# Nanobody variants against a Chloroflexota protein

The target is a pyridoxamine 5'-phosphate oxidase N-terminal domain-containing protein from Chloroflexota.

Target sequence: MTSQLSDWARQFLHELHYAVLSTLNPDGSAQLTTMWYVLGDDATIIMSTLTHVRKVKNLRRDARIAICVPDGNRYVSLSGQASICEEQSRVRRDIEQLVQRYVPDEAARPQTVELLFGQGRVSLHFTPEKVTEFSL

Starting nanobody, numbered sequentially along the chain: QVQLVESGGGMVQPGGSLRLSCAASGFIFSNDILSWVRRAPGKGPEWVSVIPDWNGKTSYADSVEGRFTISRDNAKNTLYLQMNSLKPEDTALYYCARLTIGADIVKYYWGQGTQVTVSS

Every structure and every verdict on binding here comes from a computed prediction, with nothing measured.

## 1. What do Val50→Ala and Ile101→Thr do?

In the starting nanobody, the first reference for comparison, CDR2 Val50 touches target Ala107, and CDR3 Ile101 lies against the target's helical Thr112, Leu115 and Leu116. The mutations are predicted to weaken binding, so the reference stands. No reliable pose emerges, but both remove nonpolar surface that probably suits these partners.

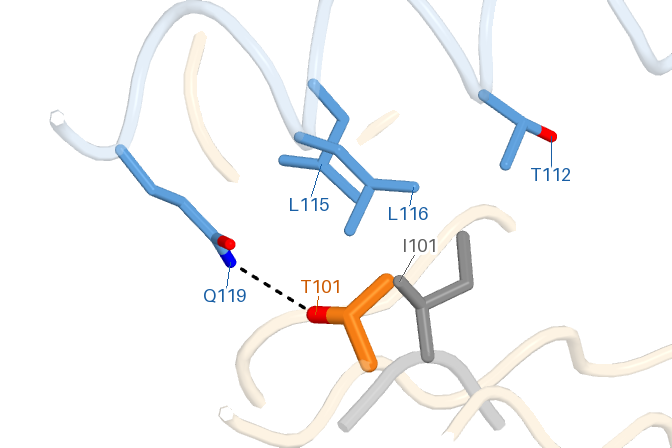
Ile101→Thr near target Thr112, Leu115 and Leu116, with the old side chain gray, the new one orange and target residues blue. The close-ups each come from a single predicted structure, whose polar contacts are dashed; some don't hold up in repeat predictions, and the text doesn't count them.

## 2. How does Ile105→Asn fare with Tyr108→Pro?

In CDR3, Ile105 rests on target Tyr18, Thr34 and Met35, while Tyr108 meets target Val103 and Pro104. This variant is a poorer predicted binder. Its placement is uncertain, though polar asparagine may fit the patch badly, and proline both removes an aromatic ring and restricts the backbone.

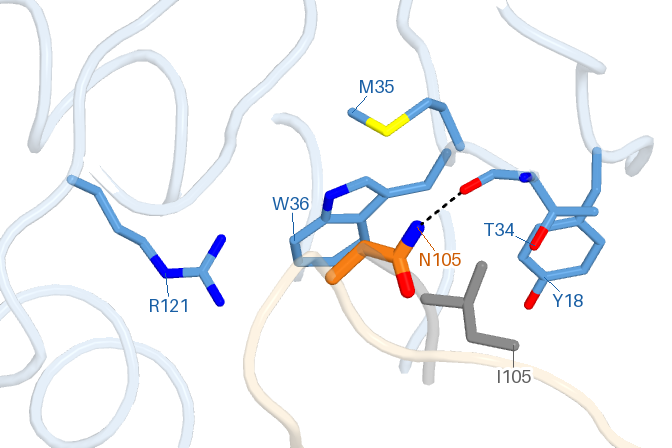
Ile105→Asn beside target Tyr18, Thr34 and Met35.

## 3. What follows from Leu99→Val and Lys107→Arg?

Both sit in CDR3, where Leu99 touches target Val103 and Lys107 has no consistent partner. The result is a predicted gain, and this variant becomes the reference.

Val99 keeps the Val103 contact, and Arg107 reaches target Tyr18. Binder Ile33 picks up target Gln111 and Thr112, while binder Trp47 and Val106 lose target Asp105 and Tyr102, respectively. Arginine's flat guanidinium group may suit the tyrosine ring, although either mutation could be responsible.

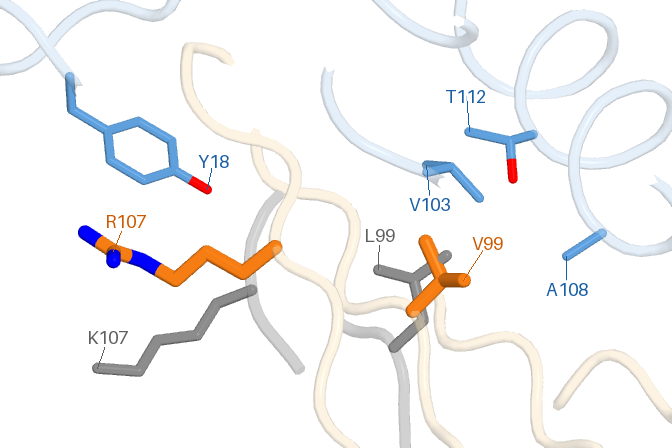
Leu99→Val and Lys107→Arg with target Tyr18 and Val103.

## 4. What happens with Asp104→His and Val106→Phe?

CDR3 Asp104 forms a salt bridge with target Lys55, hydrogen-bonds to target Thr49, touches target Met35 and pairs backbone to backbone with target Trp36. Binder Val106 contacts target Trp36 and Leu116, and its backbone bonds to target Tyr18.

By the model, the variant is far less likely to bind. It cannot be placed reliably. Losing the negative charge could undo the salt bridge, and phenylalanine may be too bulky.

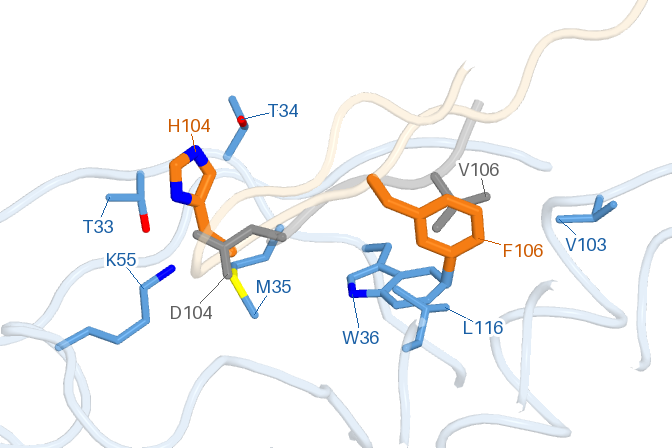
Asp104→His and Val106→Phe near target Met35, Trp36, Lys55 and Leu116.

## 5. How do Val50→Ile and Asp53→Ser affect the design?

Within CDR2, Val50 meets target Ala107, and Asp53 makes no lasting contact. The pair is predicted to strengthen binding, and both mutations enter the reference. Ile50 has the same partner and Ser53 has none, so the contacts do not explain the gain. Isoleucine's extra carbon may fill the space against the helix more snugly.

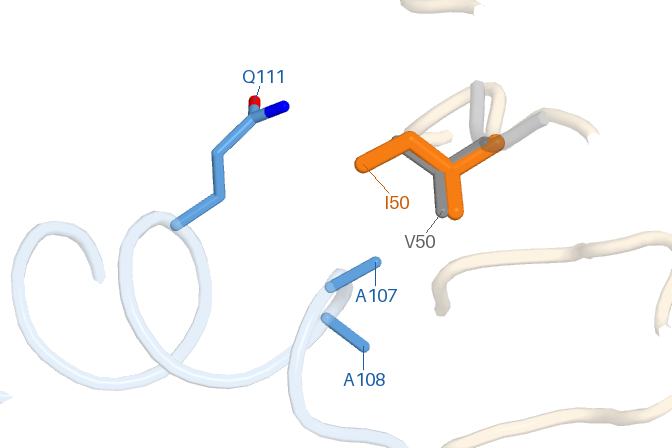
Val50→Ile facing target Ala107, Ala108 and Gln111.

## 6. What comes of Ile50→Val with Arg107→Leu?

The reference sets Ile50 against target Ala107 and Arg107 against target Tyr18. Changing both brings a large predicted loss. The new residues retain those partners, but binder Ile105 loses target Thr34 and Met35. A shift in CDR3 may therefore add to the cost of a smaller residue at position 50.

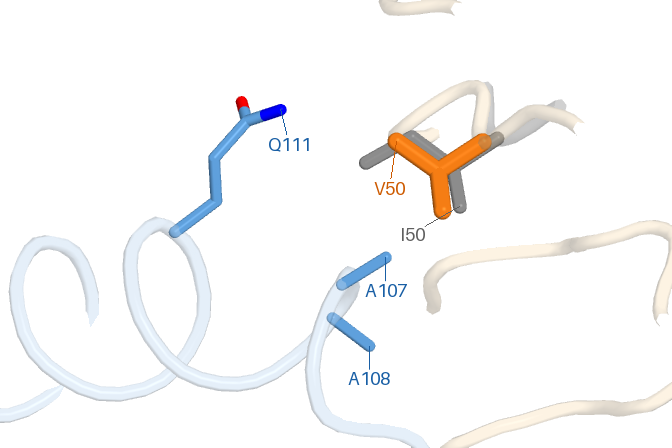
Ile50→Val beside target Ala107, Ala108 and Gln111.

## 7. What do Ile105→Asn and Tyr108→Gly change?

Binder Ile105 covers target Tyr18, Thr34 and Met35, and binder Tyr108 now lies on the target loop at Pro104 and Asp105. The variant is a much poorer predicted binder. Asn105 keeps only Tyr18, and Gly108 has no stable contact, suggesting that CDR3 gives up useful packing at both sites.

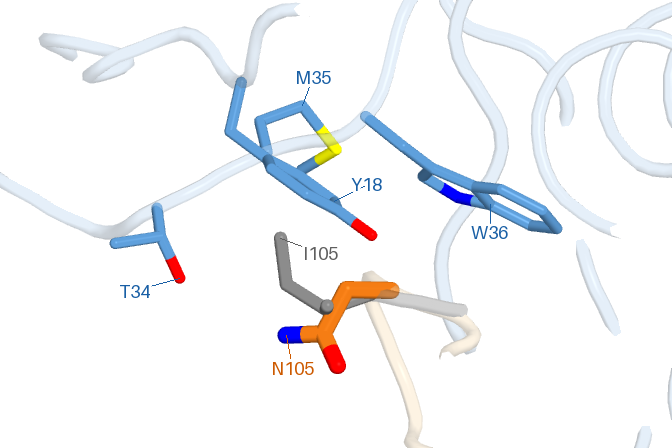
Ile105→Asn with target Tyr18, Thr34, Met35 and Trp36.

## 8. How does Thr100→Pro combine with Arg107→Leu?

CDR3 Thr100 has no regular target partner, whereas Arg107 leans on target Tyr18. These mutations are predicted to weaken binding greatly.

Pro100 gains no contact, and Leu107 only grazes Tyr18. The hydrogen bond from binder Ser35 to target Asp105 disappears, as do the contacts of binder Ile33 and Trp47 with target Gln111 and Ala107, respectively. Such scattered losses suggest that the nanobody shifts, perhaps because proline reshapes the loop.

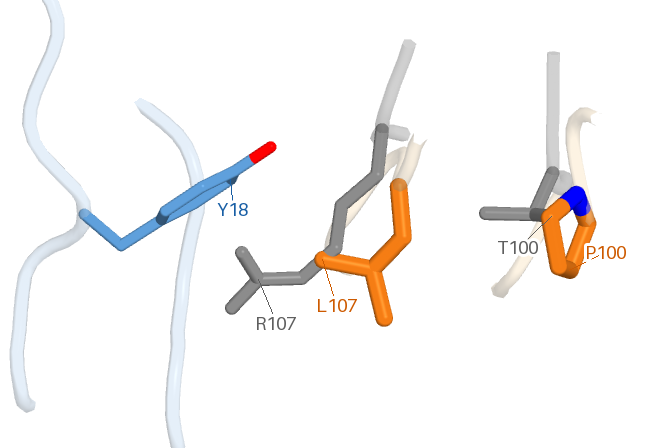
Thr100→Pro and Arg107→Leu with target Tyr18.

## 9. Where do Asn31→Leu and Arg107→Glu lead?

Asn31 in CDR1 touches target Leu115, and binder Arg107 meets target Tyr18. Predicted binding is about the same, and the reference stays. Both new residues keep their partners, although binder Ile33 loses target Gln111. Positive charge at 107 thus seems dispensable, unless a nonpolar match between Leu31 and target Leu115 masks a cost.

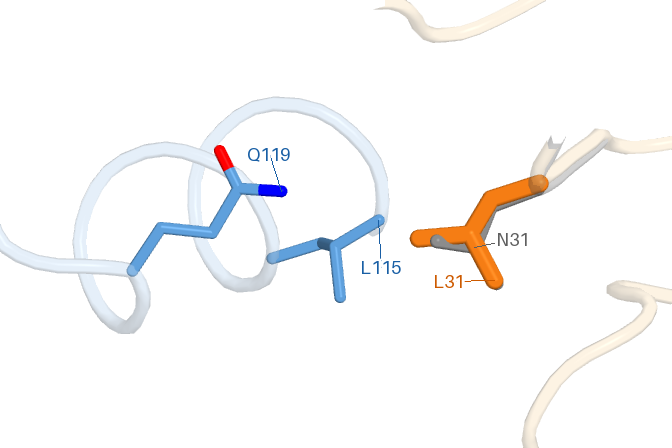
Asn31→Leu near target Leu115 and Gln119.

## 10. What is the effect of Val99→Phe and Asp104→Ile?

Binder Val99 touches target Val103, while binder Asp104 engages target Met35, Trp36, Thr49 and Lys55. The predicted loss is large, and the model finds no dependable pose. Isoleucine cannot replace aspartate's salt bridge or side-chain hydrogen bonding, and phenylalanine may crowd the base of CDR3.

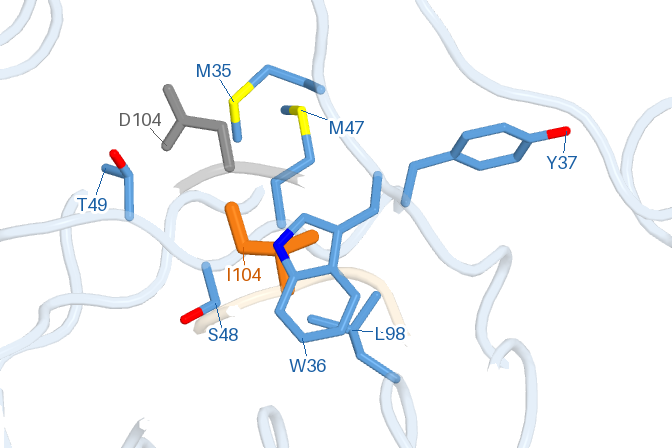
Asp104→Ile, laid onto the earlier design's pose, near target Met35, Trp36 and Thr49.

## 11. How do Arg107→Lys and Tyr108→Gly fare?

Binder Arg107 contacts target Tyr18, and its neighbor Tyr108 covers target Pro104 and Asp105. The model rates this variant less likely to bind. Lys107 still reaches Tyr18, but Gly108 merely brushes target Tyr102 and Pro104. Binder Ile50 gains target Ala108 and binder Trp110 gains target Asp105, apparently too little to offset the missing ring and the change at 107.

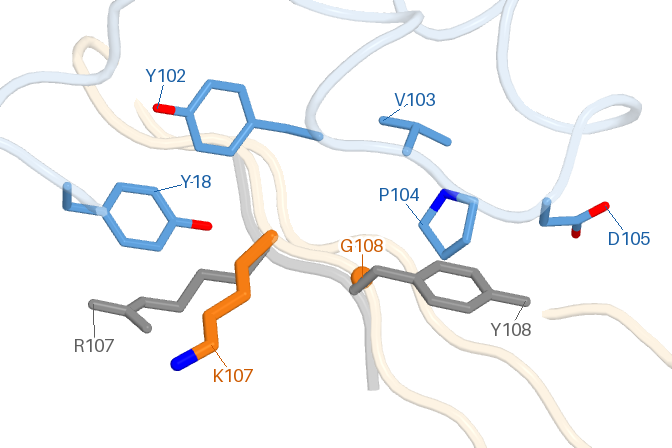
Arg107→Lys and Tyr108→Gly with target Tyr18, Tyr102, Pro104 and Asp105.

## 12. What happens with Ala103→Trp and Val106→Ala?

CDR3 Ala103 touches target Leu50, with a backbone hydrogen bond to target Arg121. Binder Val106 similarly touches target Trp36 and bonds to target Tyr18. A far poorer predicted binder results, with no trustworthy pose. Tryptophan may not fit against the target's strands, while alanine at 106 offers less surface to Trp36.

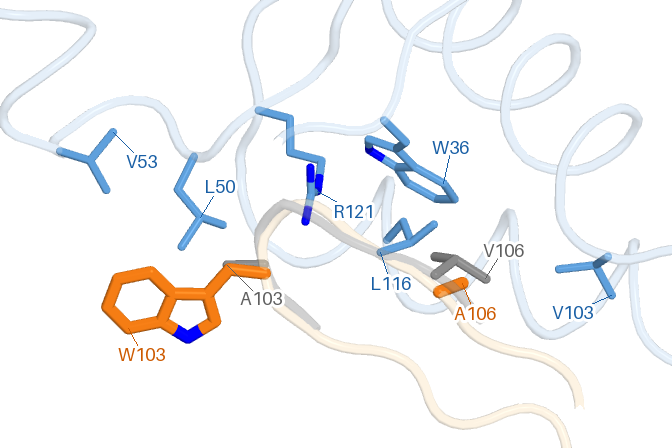
Ala103→Trp and Val106→Ala near target Trp36, Leu50 and Arg121.

## 13. What do Ser59→Arg and Gly102→Leu do?

CDR2 Ser59 only skims target Gln111, and CDR3 Gly102 is just within reach of target Leu116 and Arg121. This variant is more likely to bind, by the model, and becomes the reference. The new residues touch the same partners just as lightly, leaving the gain unexplained by contacts. Replacing flexible glycine might steady CDR3, but Arg59 could also contribute.

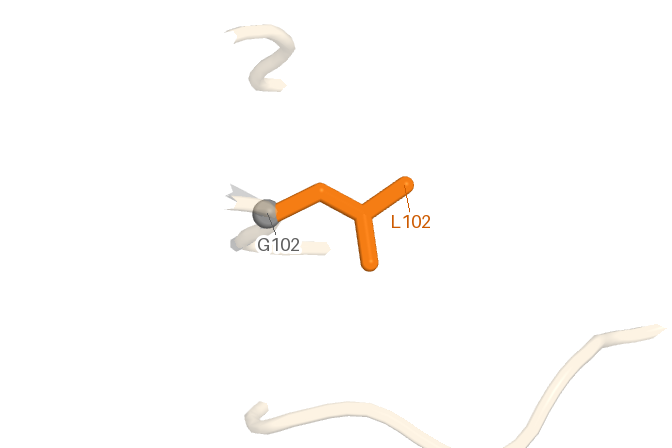
Gly102→Leu, with no target residue close enough to be drawn.

## 14. How does Ile105→Met fare with Arg107→Val?

Binder Ile105 sits against target Tyr18, Thr34 and Met35, sharing Tyr18 with binder Arg107. Together the mutations give a predicted loss. Met105 no longer meets target Met35, and Val107 hardly reaches Tyr18. Nonpolar character alone may be insufficient: isoleucine's branched shape and a long side chain at 107 could both matter.

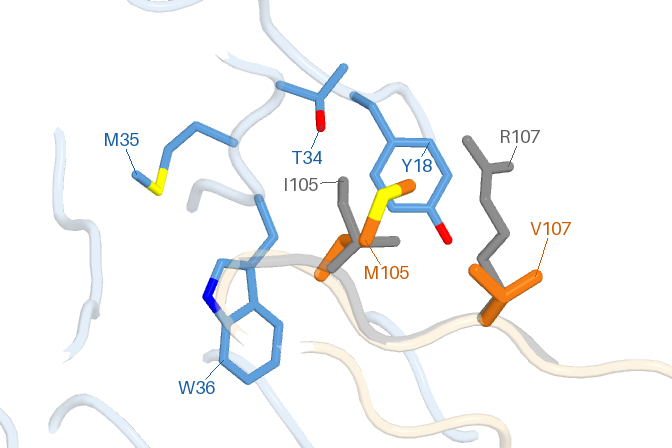
Ile105→Met and Arg107→Val beside target Tyr18, Thr34 and Met35.

## 15. What follows from Ile50→Val and Ile105→Asn?

Binder Ile50 contacts target Ala107, and binder Ile105 contacts target Tyr18, Thr34 and Met35. The pair is predicted to weaken binding.

Val50 keeps its partner. Asn105 loses Met35 but touches target Tyr18 and Trp36 and hydrogen-bonds to target Thr34. Binder Ile33 and Pro52 also gain target Thr112 and Gln111, respectively. These additions seem not to repay the lost nonpolar bulk, perhaps because asparagine must shed water to form its bond.

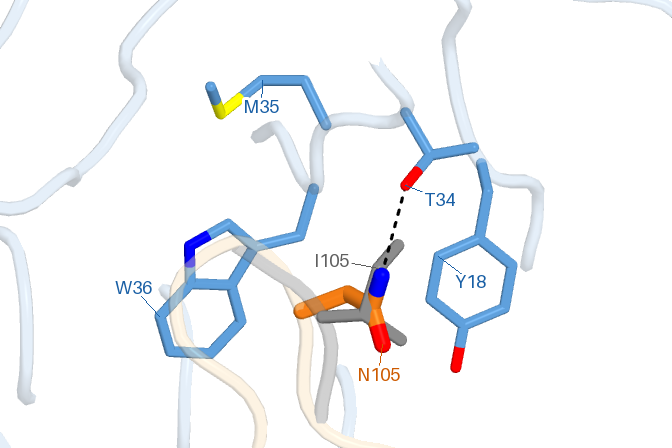
Ile105→Asn among target Tyr18, Thr34, Met35 and Trp36.

## 16. What comes of Pro52→Gly with Val106→Tyr?

CDR2 Pro52 lightly touches target Gln111, while binder Val106 rests on target Trp36 and bonds through its backbone to target Tyr18. The model finds this variant much less likely to bind and cannot settle its position. Tyrosine may overfill valine's site, as phenylalanine might, and glycine could loosen CDR2.

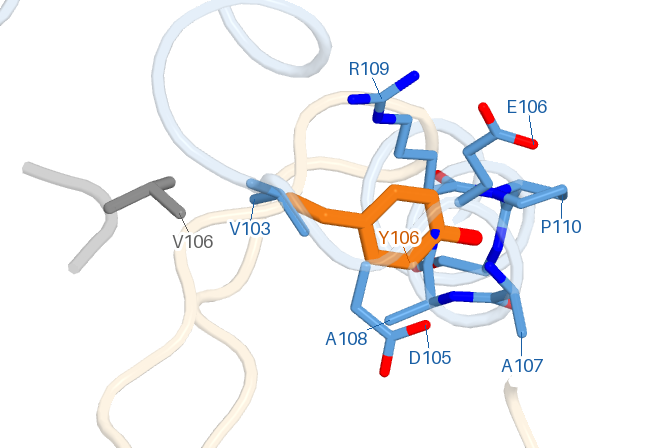
Val106→Tyr, laid onto the earlier design's pose, near target Val103, Asp105, Ala108 and Gln111.

## 17. How do Ile101→Pro and Tyr108→Trp affect the design?

Binder Ile101 lies along target Thr112, Leu115 and Leu116, and binder Tyr108 against target Pro104 and Asp105. The outcome is a large predicted loss, without a credible pose to inspect. Proline may bend CDR3 away from the helix, and tryptophan's larger ring may fit the target loop poorly.

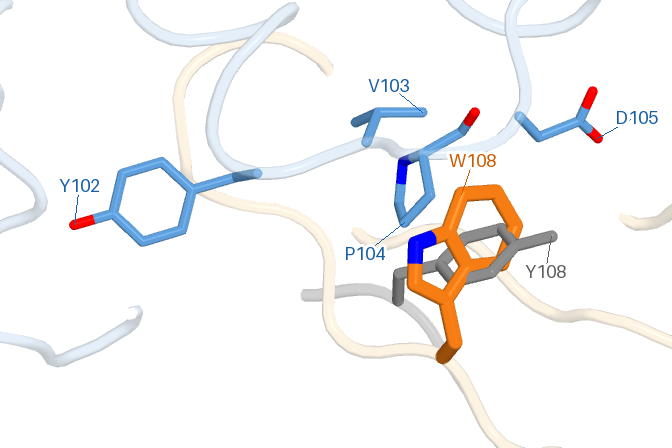
Tyr108→Trp, laid onto the earlier design's pose, beside target Val103, Pro104 and Asp105.

## What this target wants from a binder

The best design is variant 13, a far better predicted binder than the start, with a confidently modelled interface. It carries Val50→Ile, Asp53→Ser, Ser59→Arg, Leu99→Val, Gly102→Leu and Lys107→Arg.

Its sequence: QVQLVESGGGMVQPGGSLRLSCAASGFIFSNDILSWVRRAPGKGPEWVSIIPSWNGKTRYADSVEGRFTISRDNAKNTLYLQMNSLKPEDTALYYCARVTILADIVRYYWGQGTQVTVSS

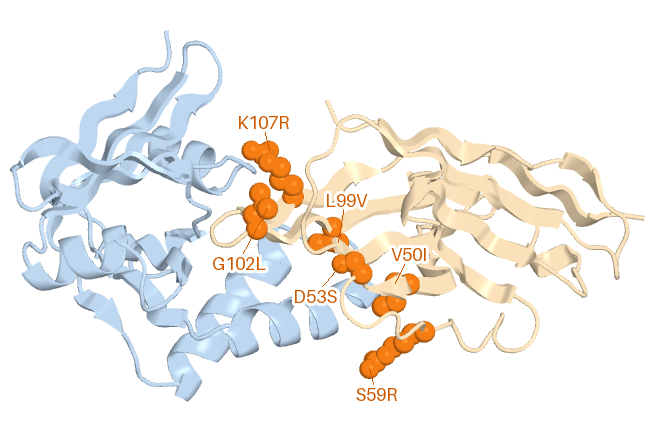
The final complex, with the target pale blue, the binder pale orange and side chains that differ from the start as orange spheres.

CDR3 carries most of the modelled interface. Because the mutations come in pairs, preferences at single positions are inferences. The predictions favor aspartate at 104 for target Lys55 and Thr49, surrounded by closely fitting nonpolar residues: isoleucine at 101 for the target's helical leucines, small alanine at 103 for target Leu50, isoleucine at 105 for target Tyr18, Thr34 and Met35, and valines at 99 and 106 for target Val103 and Trp36. They also favor a long polar side chain at 107 beside target Tyr18, and tyrosine at 108 over target Pro104.

Outside CDR3, the favored design places Ile50 on target Ala107, sets Asn31, Ile33 and Trp54 along the target helix, and bonds Ser35 to target Asp105. The predictions favor avoiding proline at 100, 101 or 108, aromatic bulk at 99, 103 or 106, loss of the acid at 104, asparagine at 105, leucine or valine at 107, and glycine at 108.